Designing a minibinder against a GNAT family acetyltransferase

The site on this GNAT family acetyltransferase from Gammaproteobacteria mixes greasy side chains with charged groups and exposed backbone. A binder has to cover the nonpolar surface while giving the polar groups something in return for the water they lose. The structures and binding effects described here, however reasonable they look, are all computed rather than measured.

Target sequence: MEVSFLADYPQYAEQIAHWYFEQWGYLVPEITIGTVKENVLRKAQSRNDIPLIFVIHQQDKPIGAIELKYRENANHPDYEHWIGGVYVSPEFRGKGVAGHLLETAKKHARQLGLTKLYLQCEDDYIGLYRKYGFHALHRTNHGVMSTTVMLWNVCEEKNDKTAEHDDA

Starting binder, 70 residues: SRNRKNFRFLLEFARSGSGFGFFHVADVDDPEVAERIEERHERMRKEWQRAWESLTPEQRREVLKALGLL

Folding the sequences together gives this model.
Amino acid sequence: MEVSFLADYPQYAEQIAHWYFEQWGYLVPEITIGTVKENVLRKAQSRNDIPLIFVIHQQDKPIGAIELKYRENANHPDYEHWIGGVYVSPEFRGKGVAGHLLETAKKHARQLGLTKLYLQCEDDYIGLYRKYGFHALHRTNHGVMSTTVMLWNVCEEKNDKTAEHDDA
Amino acid sequence: SRNRKNFRFLLEFARSGSGFGFFHVADVDDPEVAERIEERHERMRKEWQRAWESLTPEQRREVLKALGLL
């Protein structure tokens, strides 16, 4: 399996759009699957312009996606860069696919010169993101529900490993 | 009015990043946990839909703008 920029595999945009449409898109009458696909394709135009999507695929089949986003949550405008759109196909869950996506997004964010990445998740996923270097900050409200905002900080991660004696 | 509460809820949902990829749908090893997550999402979709149906056309337009769809 391989993680790639969606910009290099734009034919996978249709499957990603189908995943997103079936989660929430169909609830908005003005949204069609075509609307969602066009939105996904706008994130398939560059390797360096955020927002952008990484796709993980195997043998010409997309099996998951992750997005780098700007200011996903308007209630926290000083949180500039975010992980979002994390999806793993059902038959590939529990196999470390999300970890491959997360590590790729973090590596690319570092290459772009970013020092912090945020995400917001339901509490069931906090353990997953902690394994990949995120720590919980606080909760945020979405009307009828709330999620936990988590942070990956390059300097804090390096300080934890370098400043704290041996990590082995 | 009372439909303003639904409008506020949907605006908060939209402004807080509840776009197409809002829900992370990733690795959960325990099938029971996965089922609980899906049941919660289904309940939330019903609550969303009920609130949406209560809005005026102008309120719906504002929610679509907040979602980045207008």

The binder has three helices, and a long loop between the first two runs along the site. Every mutation is in the binder, and each design is compared with the current lead, initially this starting sequence.

1. With F20V and W48H, predicted affinity decreases. In the binder's loop, Phe20 reaches target Tyr20, Gly25, Ile31, Val36 and Asn39, whereas valine keeps only Tyr20. In helix 2, histidine retains target Leu27 but gives up the tryptophan's contacts with Trp24 and Val28. Shrinking both side chains probably leaves nonpolar surface uncovered in this setting, and the starting sequence stays.

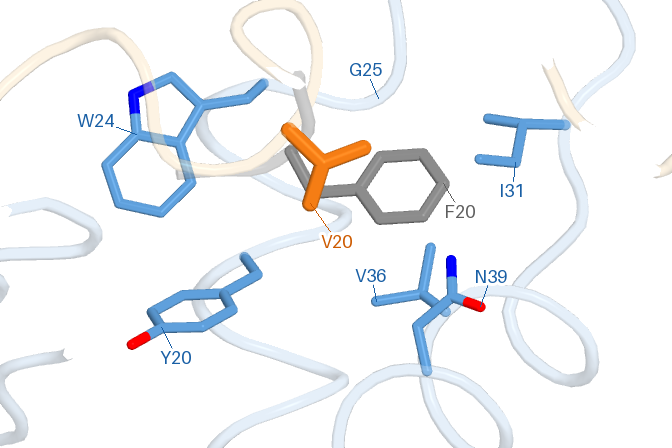
F20V near target Tyr20, Ile31 and Val36, with the old side chain gray, the new one orange and target residues blue, as in all the close-ups. Each close-up shows one of several predicted models, with close polar atoms joined by dashes; the description keeps to bonds found in a majority of the models.

2. Combining G21D, F22R, V25A and L67H strengthens the modelled interaction. Binder Asp21 keeps the glycine's backbone hydrogen bond to target Gly85 and adds salt bridges to Lys43 and Lys69, despite nearby Glu67. Arg22 trades target His142 and Met145 for Glu72. Ala25 preserves backbone pairing with target Val86 and Val88 while settling against Gln23 and Trp24, and His67 in helix 3 reaches target Val28. The charge pairing is an appealing explanation, though no mutation is isolated. All four carry forward in the current lead.

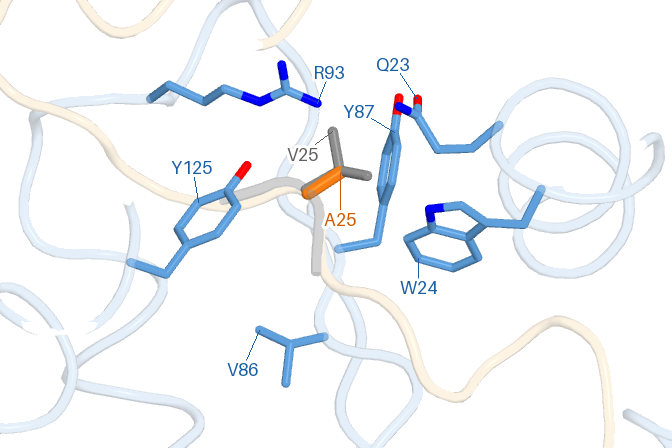
V25A with target Gln23, Trp24, Val86 and Tyr87.

3. R15M, A26Y and D27S rank far lower. Binder Asp27 hydrogen bonds to the backbone of target Gly94, Gly96, Val97 and Ala98, the sort of loop-to-helix junction that suits a carboxylate. Serine abandons it for Tyr87, Arg93 and Tyr125. The bulky Tyr26 lies against target Trp24, Glu122 and Tyr125, while position 15 stays marginal. Losing the carboxylate's anchorage plausibly outweighs the added aromatic contact.

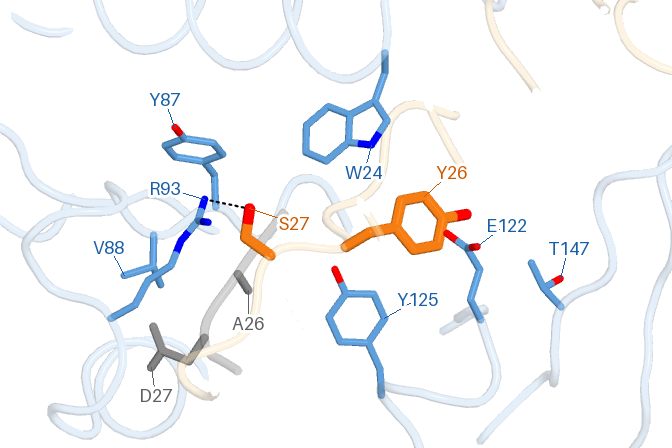
D27S and A26Y near target Trp24, Tyr87, Arg93 and Tyr125, with the old binder superimposed on the new pose.

4. For F9M, F20V and W48H, predicted affinity increases. Met9 in helix 1 touches target Gly143 and Val144 as phenylalanine did. This time binder Val20 keeps the whole hydrophobic patch of target Tyr20, Trp24, Val28, Ile31 and Val36. His48 gives up target Met145 but hydrogen bonds to the backbone of Tyr26 and Leu27 and touches Pro29. The pair that ranked lower in design 1 thus seems to depend on its surroundings, whether Met9 or the mutations from design 2. This becomes the current lead.

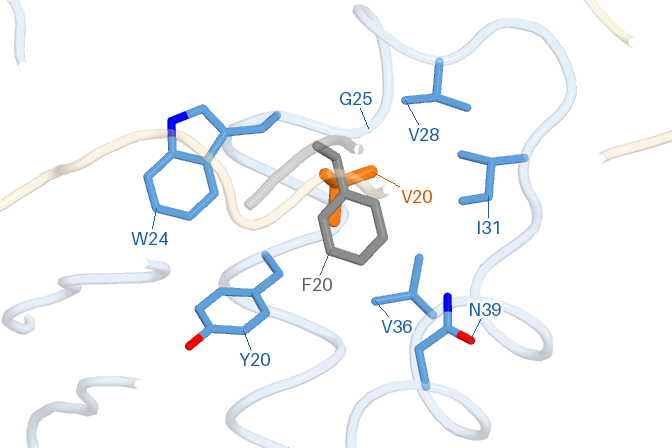
F20V among target Tyr20, Trp24, Val28, Ile31 and Val36.

5. The modelled interaction gets much weaker with F23N and M44L. The binder's Phe23 spans target Trp24, Leu27 and Met145, and the small, polar asparagine reaches only Trp24. Leu44 in helix 2 keeps target Met145 and adds Val144, so the missing ring is the likelier cause.

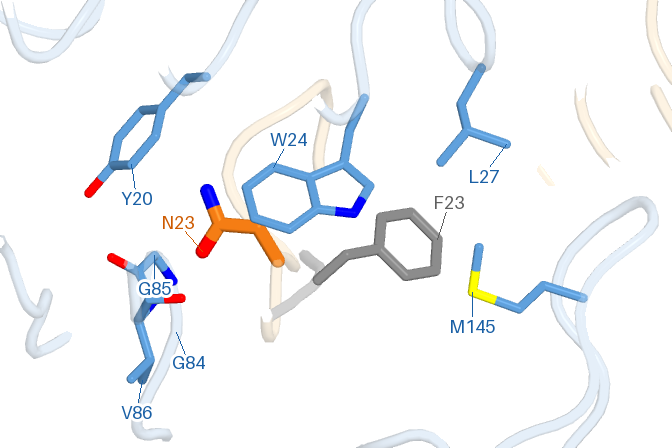
F23N beside target Trp24, Leu27 and Met145.

6. M9E, D21E and R22S together rank lower. Binder Glu9 loses target Val144, a nonpolar neighbor better suited to methionine. Glu21 still pairs with target Lys43 and Lys69, but its backbone hydrogen bond to Lys69 goes, and Ser22 bonds to that lysine instead. Keeping the salt bridges is not enough here, though the loss cannot be assigned to one position.

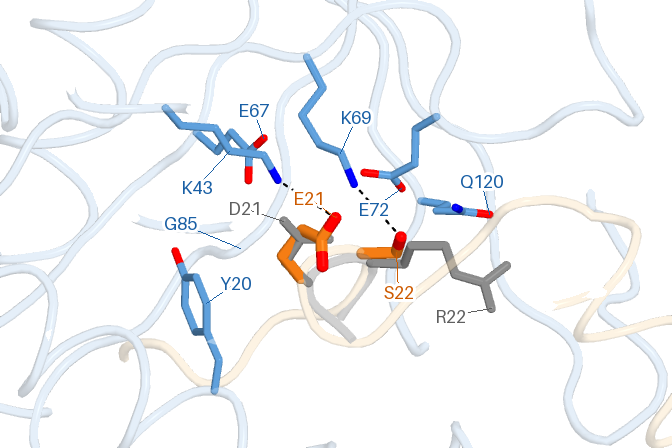
D21E and R22S near target Lys43, Glu67, Lys69 and Glu72.

7. Pairing F23N with V28I sharply decreases predicted affinity. Binder Asn23 now finds a hydrogen bond to the backbone of target Gln120, but leaves Trp24, Leu27 and Met145 altogether. Ile28 touches target Tyr125 as valine did. Together with design 5, this suggests that a polar contact is poor compensation for the phenyl ring.

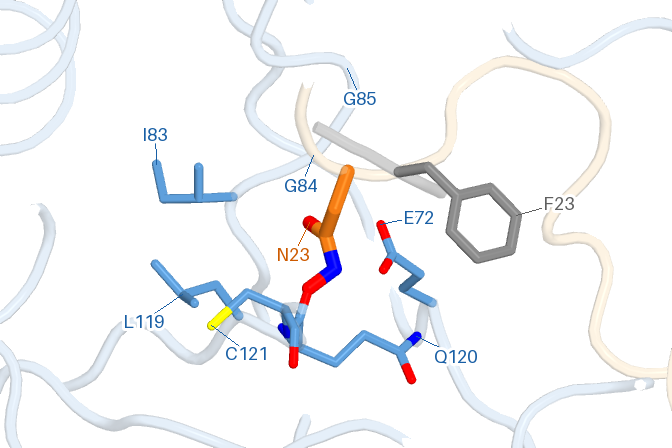
F23N near target Leu119, Gln120 and Cys121.

8. V33A with M44L ranks higher. Binder Ala33 largely withdraws from target Asp124, perhaps usefully taking nonpolar bulk away from a carboxylate. Leu44 keeps target Met145 and adds Tyr26, to which binder His41 now hydrogen bonds. Better contact around that tyrosine may explain the gain, although binder Asp27 loses some backbone bonds. Both mutations enter the current lead, and leucine's presence here further implicates Asn23 in design 5.

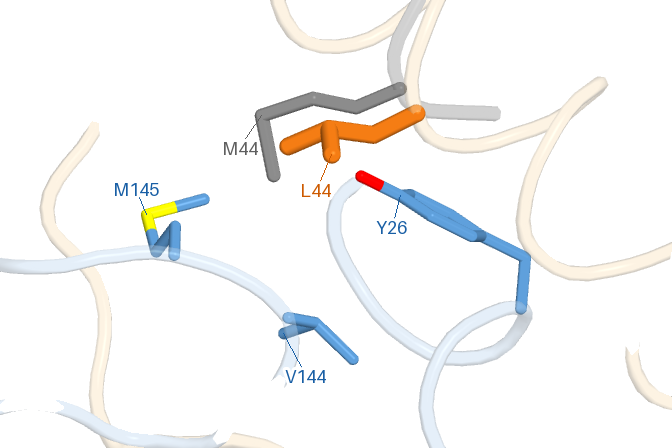
M44L with target Tyr26, Val144 and Met145.

9. Predicted affinity decreases steeply with A25V, R40H and H48W. Binder Arg40 forms salt bridges with target Glu122 and Asp124, which the shorter, mostly neutral histidine cannot sustain. Trp48 loses the hydrogen bond to target Tyr26, and Val25 keeps its backbone pairing but drops the bond to Arg93. Leaving the acidic patch without the arginine is a likely contributor.

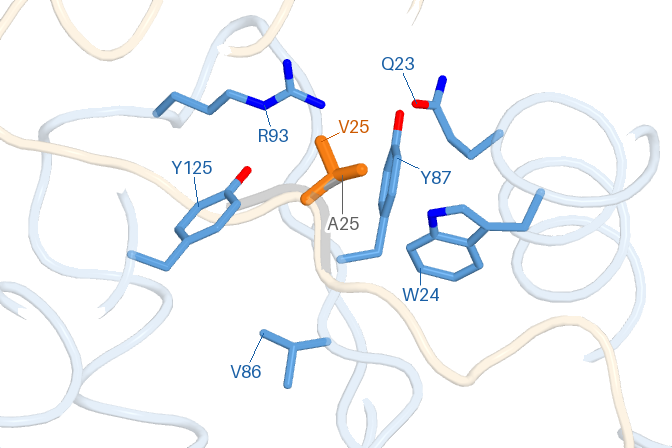
A25V with target Gln23, Trp24, Tyr87 and Arg93.

10. D27E and D29Y make the modelled interaction far weaker. Binder Glu27 has the same charge as aspartate, yet loses the hydrogen bond to the backbone of target Gly94 and only grazes its neighbors. Tyr29 meets target Arg93, where Asp29 contributed little contact. As in design 3, position 27 has left its backbone partner, which suggests that length matters as well as charge.

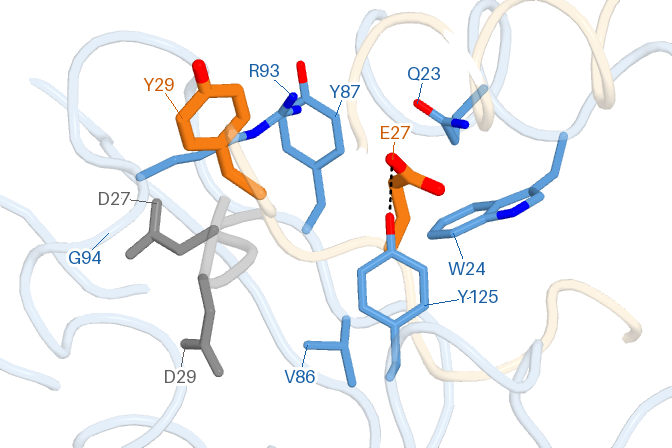
D27E and D29Y near target Arg93, Gly94 and Tyr125, with the old binder superimposed on the new pose.

11. A26E, R45V and H48L rank much lower. Binder Glu26 bonds to the backbone of target Gly96, giving up alanine's contact with Val88 and backbone bond to Tyr125. Val45 still touches target Tyr26, but Leu48 cannot make histidine's side-chain hydrogen bonds. The binder repositions, and its Val20 comes away from target Tyr20 and Trp24. Position 26 may have little room, given that tyrosine there also accompanied a large drop.

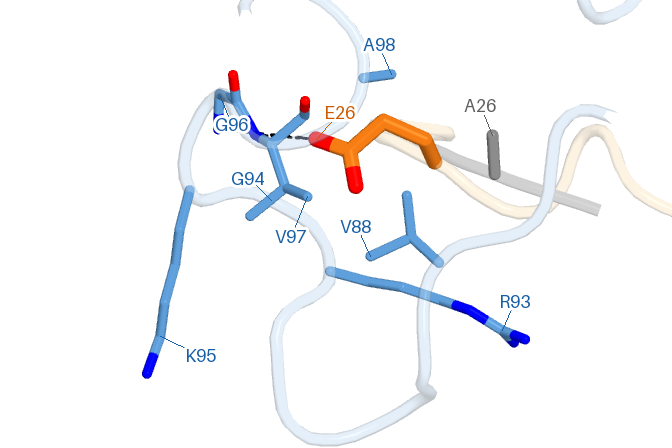
A26E near target Val88, Gly96 and Ala98.

12. With D21E and V28R, the modelled interaction weakens. Binder Glu21 keeps the salt bridges and touches more of the target, but again loses the backbone bond to Lys69. Arg28 leaves target Tyr125 and brings a positive charge near Arg93. Both the lost nonpolar contact and that repulsion could count against the design.

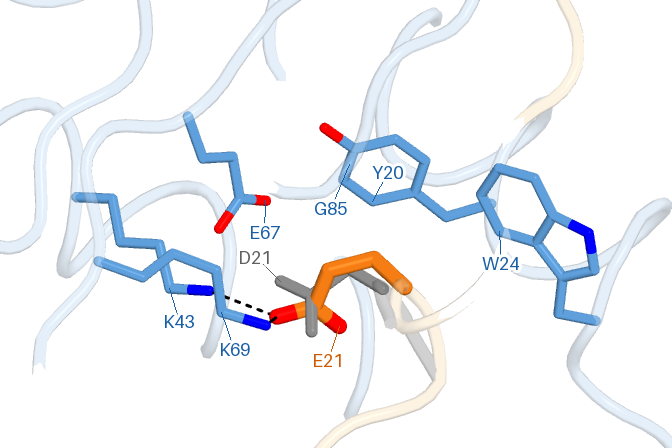
D21E among target Tyr20, Lys43, Glu67 and Lys69.

13. H24V plus A25E brings a large decrease in predicted affinity. Binder His24 nestles among target Val86, Leu119, Tyr125 and Tyr129, hydrogen bonding to Tyr129 and the Gln120 backbone. Valine has no polar side-chain atoms to offer and ends up by Arg93. Glu25 swaps the backbone pairing with target Val86 and Val88 for a bond to Gly94. This stretch of the loop appears to slip out of register.

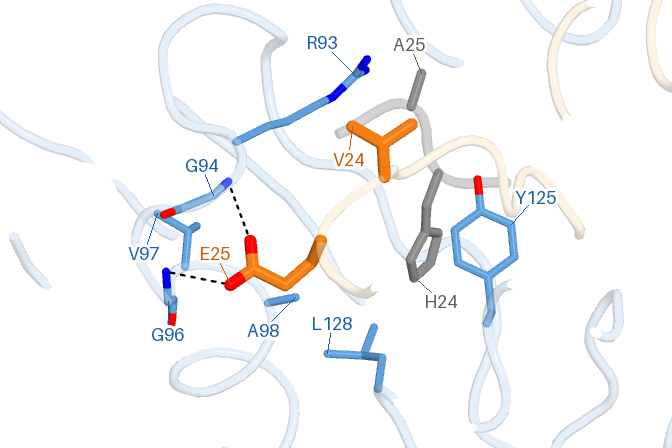
H24V and A25E near target Arg93, Gly94 and Tyr125, with the old binder superimposed on the new pose.

14. The D21Y and R22Q design ranks far lower. Binder Tyr21 hydrogen bonds to target Asn39 but forfeits the salt bridges to Lys43 and Lys69, and Gln22 moves from Glu72 to Gln120 and His142. Next door, binder Val20 loses target Ile31 and Val36. The new neutral hydrogen bonds apparently fail to repay the lost charge pairing and hydrophobic contact.

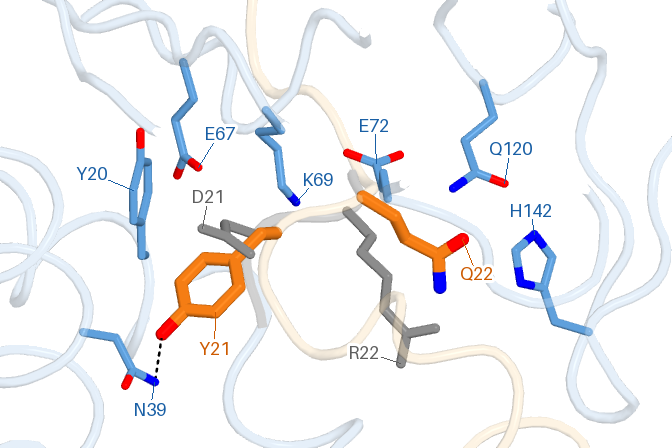
D21Y and R22Q near target Asn39, Lys69, Gln120 and His142.

15. F23S, A25H, D29Q and H48F greatly weaken the modelled interaction. Binder Ser23 keeps only target Trp24, echoing design 5. His25 gains a hydrogen bond to target Gln23 but loses backbone pairing with Val86, Gln29 touches Gly94, and Phe48 lacks the bonds to Tyr26 and Leu27. With several anchors disturbed at once, none can be singled out.

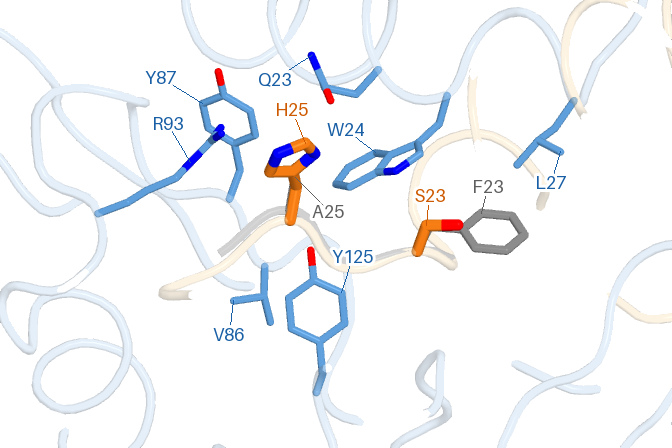
A25H and F23S with target Gln23, Trp24, Leu27 and Tyr87.

16. Introducing D21M, R22P, A25V and H48W decreases predicted affinity. Binder Met21 and Pro22 make only glancing contact, so the salt bridges and the backbone bond to target Gly85 disappear. Val25 holds on to target Val86 alone, and Trp48 again loses the bond to Tyr26. The contacts do not explain why the drop is milder than in design 14.

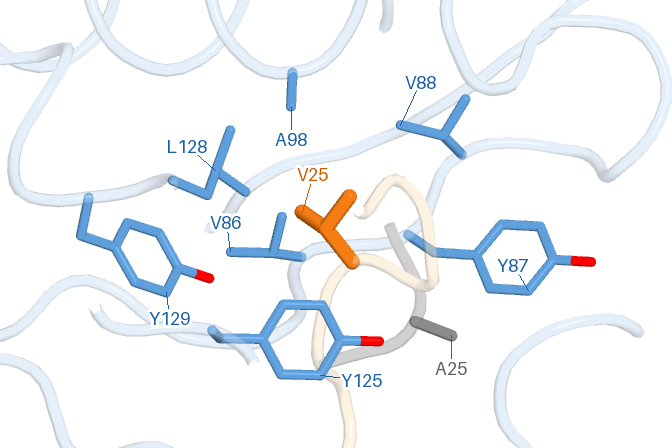
A25V near target Val86, Tyr87 and Val88.

17. F13L, D21S, D27M and H67F rank lower. Binder Leu13 reproduces phenylalanine's contacts with target Leu27, His142 and Val144, and Phe67 adds Pro29. Ser21 hydrogen bonds to target Glu67 and keeps its backbone bonds, but has no charge for the lysines. Met27 loses the bond to target Gly94. The loss probably comes from removing the two carboxylates.

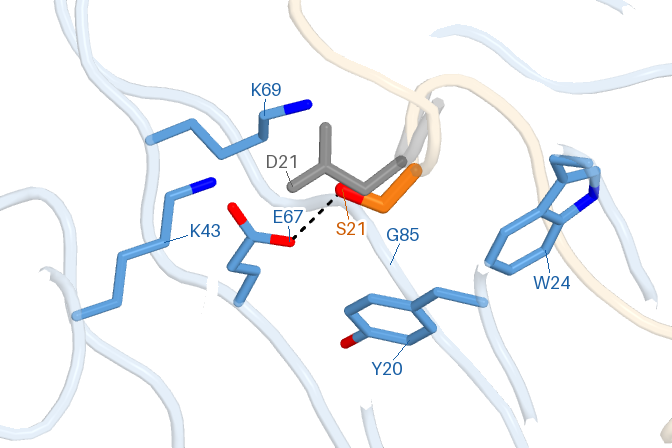
D21S near target Lys43, Glu67, Lys69 and Gly85.

18. With E12D, D21E, D29T and A33V, predicted affinity decreases markedly. The shorter binder Asp12 lets go of target His142 and Gly143, and neighboring Phe13 loses its backbone bond to His142. Glu21 keeps the salt bridge to target Lys43, but not the one to Lys69 or the backbone bond to Gly85. Thr29 touches target Arg93, and Val33 returns to Asp124. Loosening helix 1 and the loop together may explain why these mostly conservative mutations cost so much.

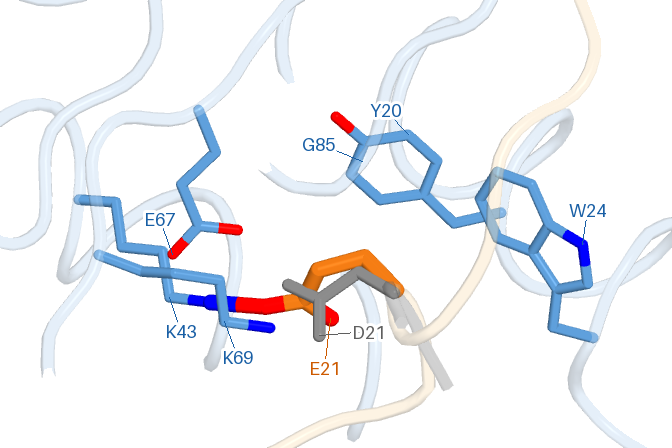
D21E with target Trp24, Lys43, Lys69 and Gly85.

The best overall is design 8, which carries F9M, F20V, G21D, F22R, V25A, V33A, M44L, W48H and L67H. It ranks far higher than the start, and its interface is predicted with confidence.

Final sequence: SRNRKNFRMLLEFARSGSGVDRFHAADVDDPEAAERIEERHERLRKEHQRAWESLTPEQRREVLKAHGLL

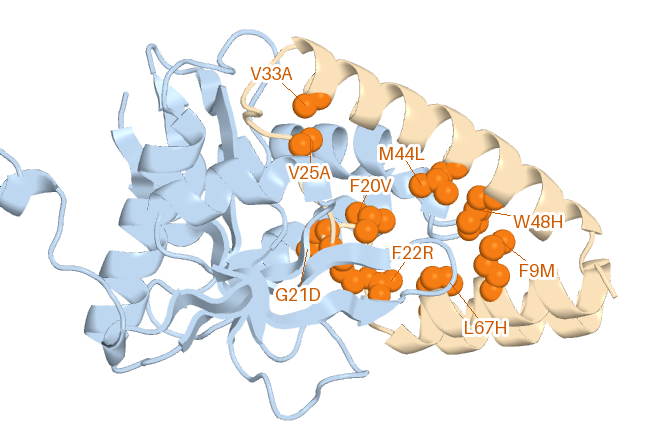
The final complex, with the target pale blue, the binder pale orange and side chains that differ from the start shown as orange spheres.

The predictions favor a binder whose loop fits closely along the target's exposed backbone, although mutations always came in groups and each preference is an inference. Binder position 21 does best as aspartate, facing target Lys43 and Lys69. Position 23 wants a large nonpolar ring against target Trp24, Leu27 and Met145, and His24 supplies both shape and hydrogen bonding near Tyr129. Alanines at 25 and 26 suit the close approach to target Val86 and Val88, and Asp27 has the reach for the Gly94 backbone. Valines at binder positions 20 and 28 cover the target's Tyr20 patch and Tyr125, respectively.

On the flanks, the models favor nonpolar residues at binder positions 9 and 13 near target Val144, Arg40 against target Glu122 and Asp124, and Leu44 on target Tyr26. With the rest of the final design in place, histidine at 48 suits the backbone of target Tyr26 and Leu27. They disfavor small polar residues at 23, bulk or charge at 25 and 26, a positive charge at 28, and replacing either Asp21 or Asp27, even with glutamate.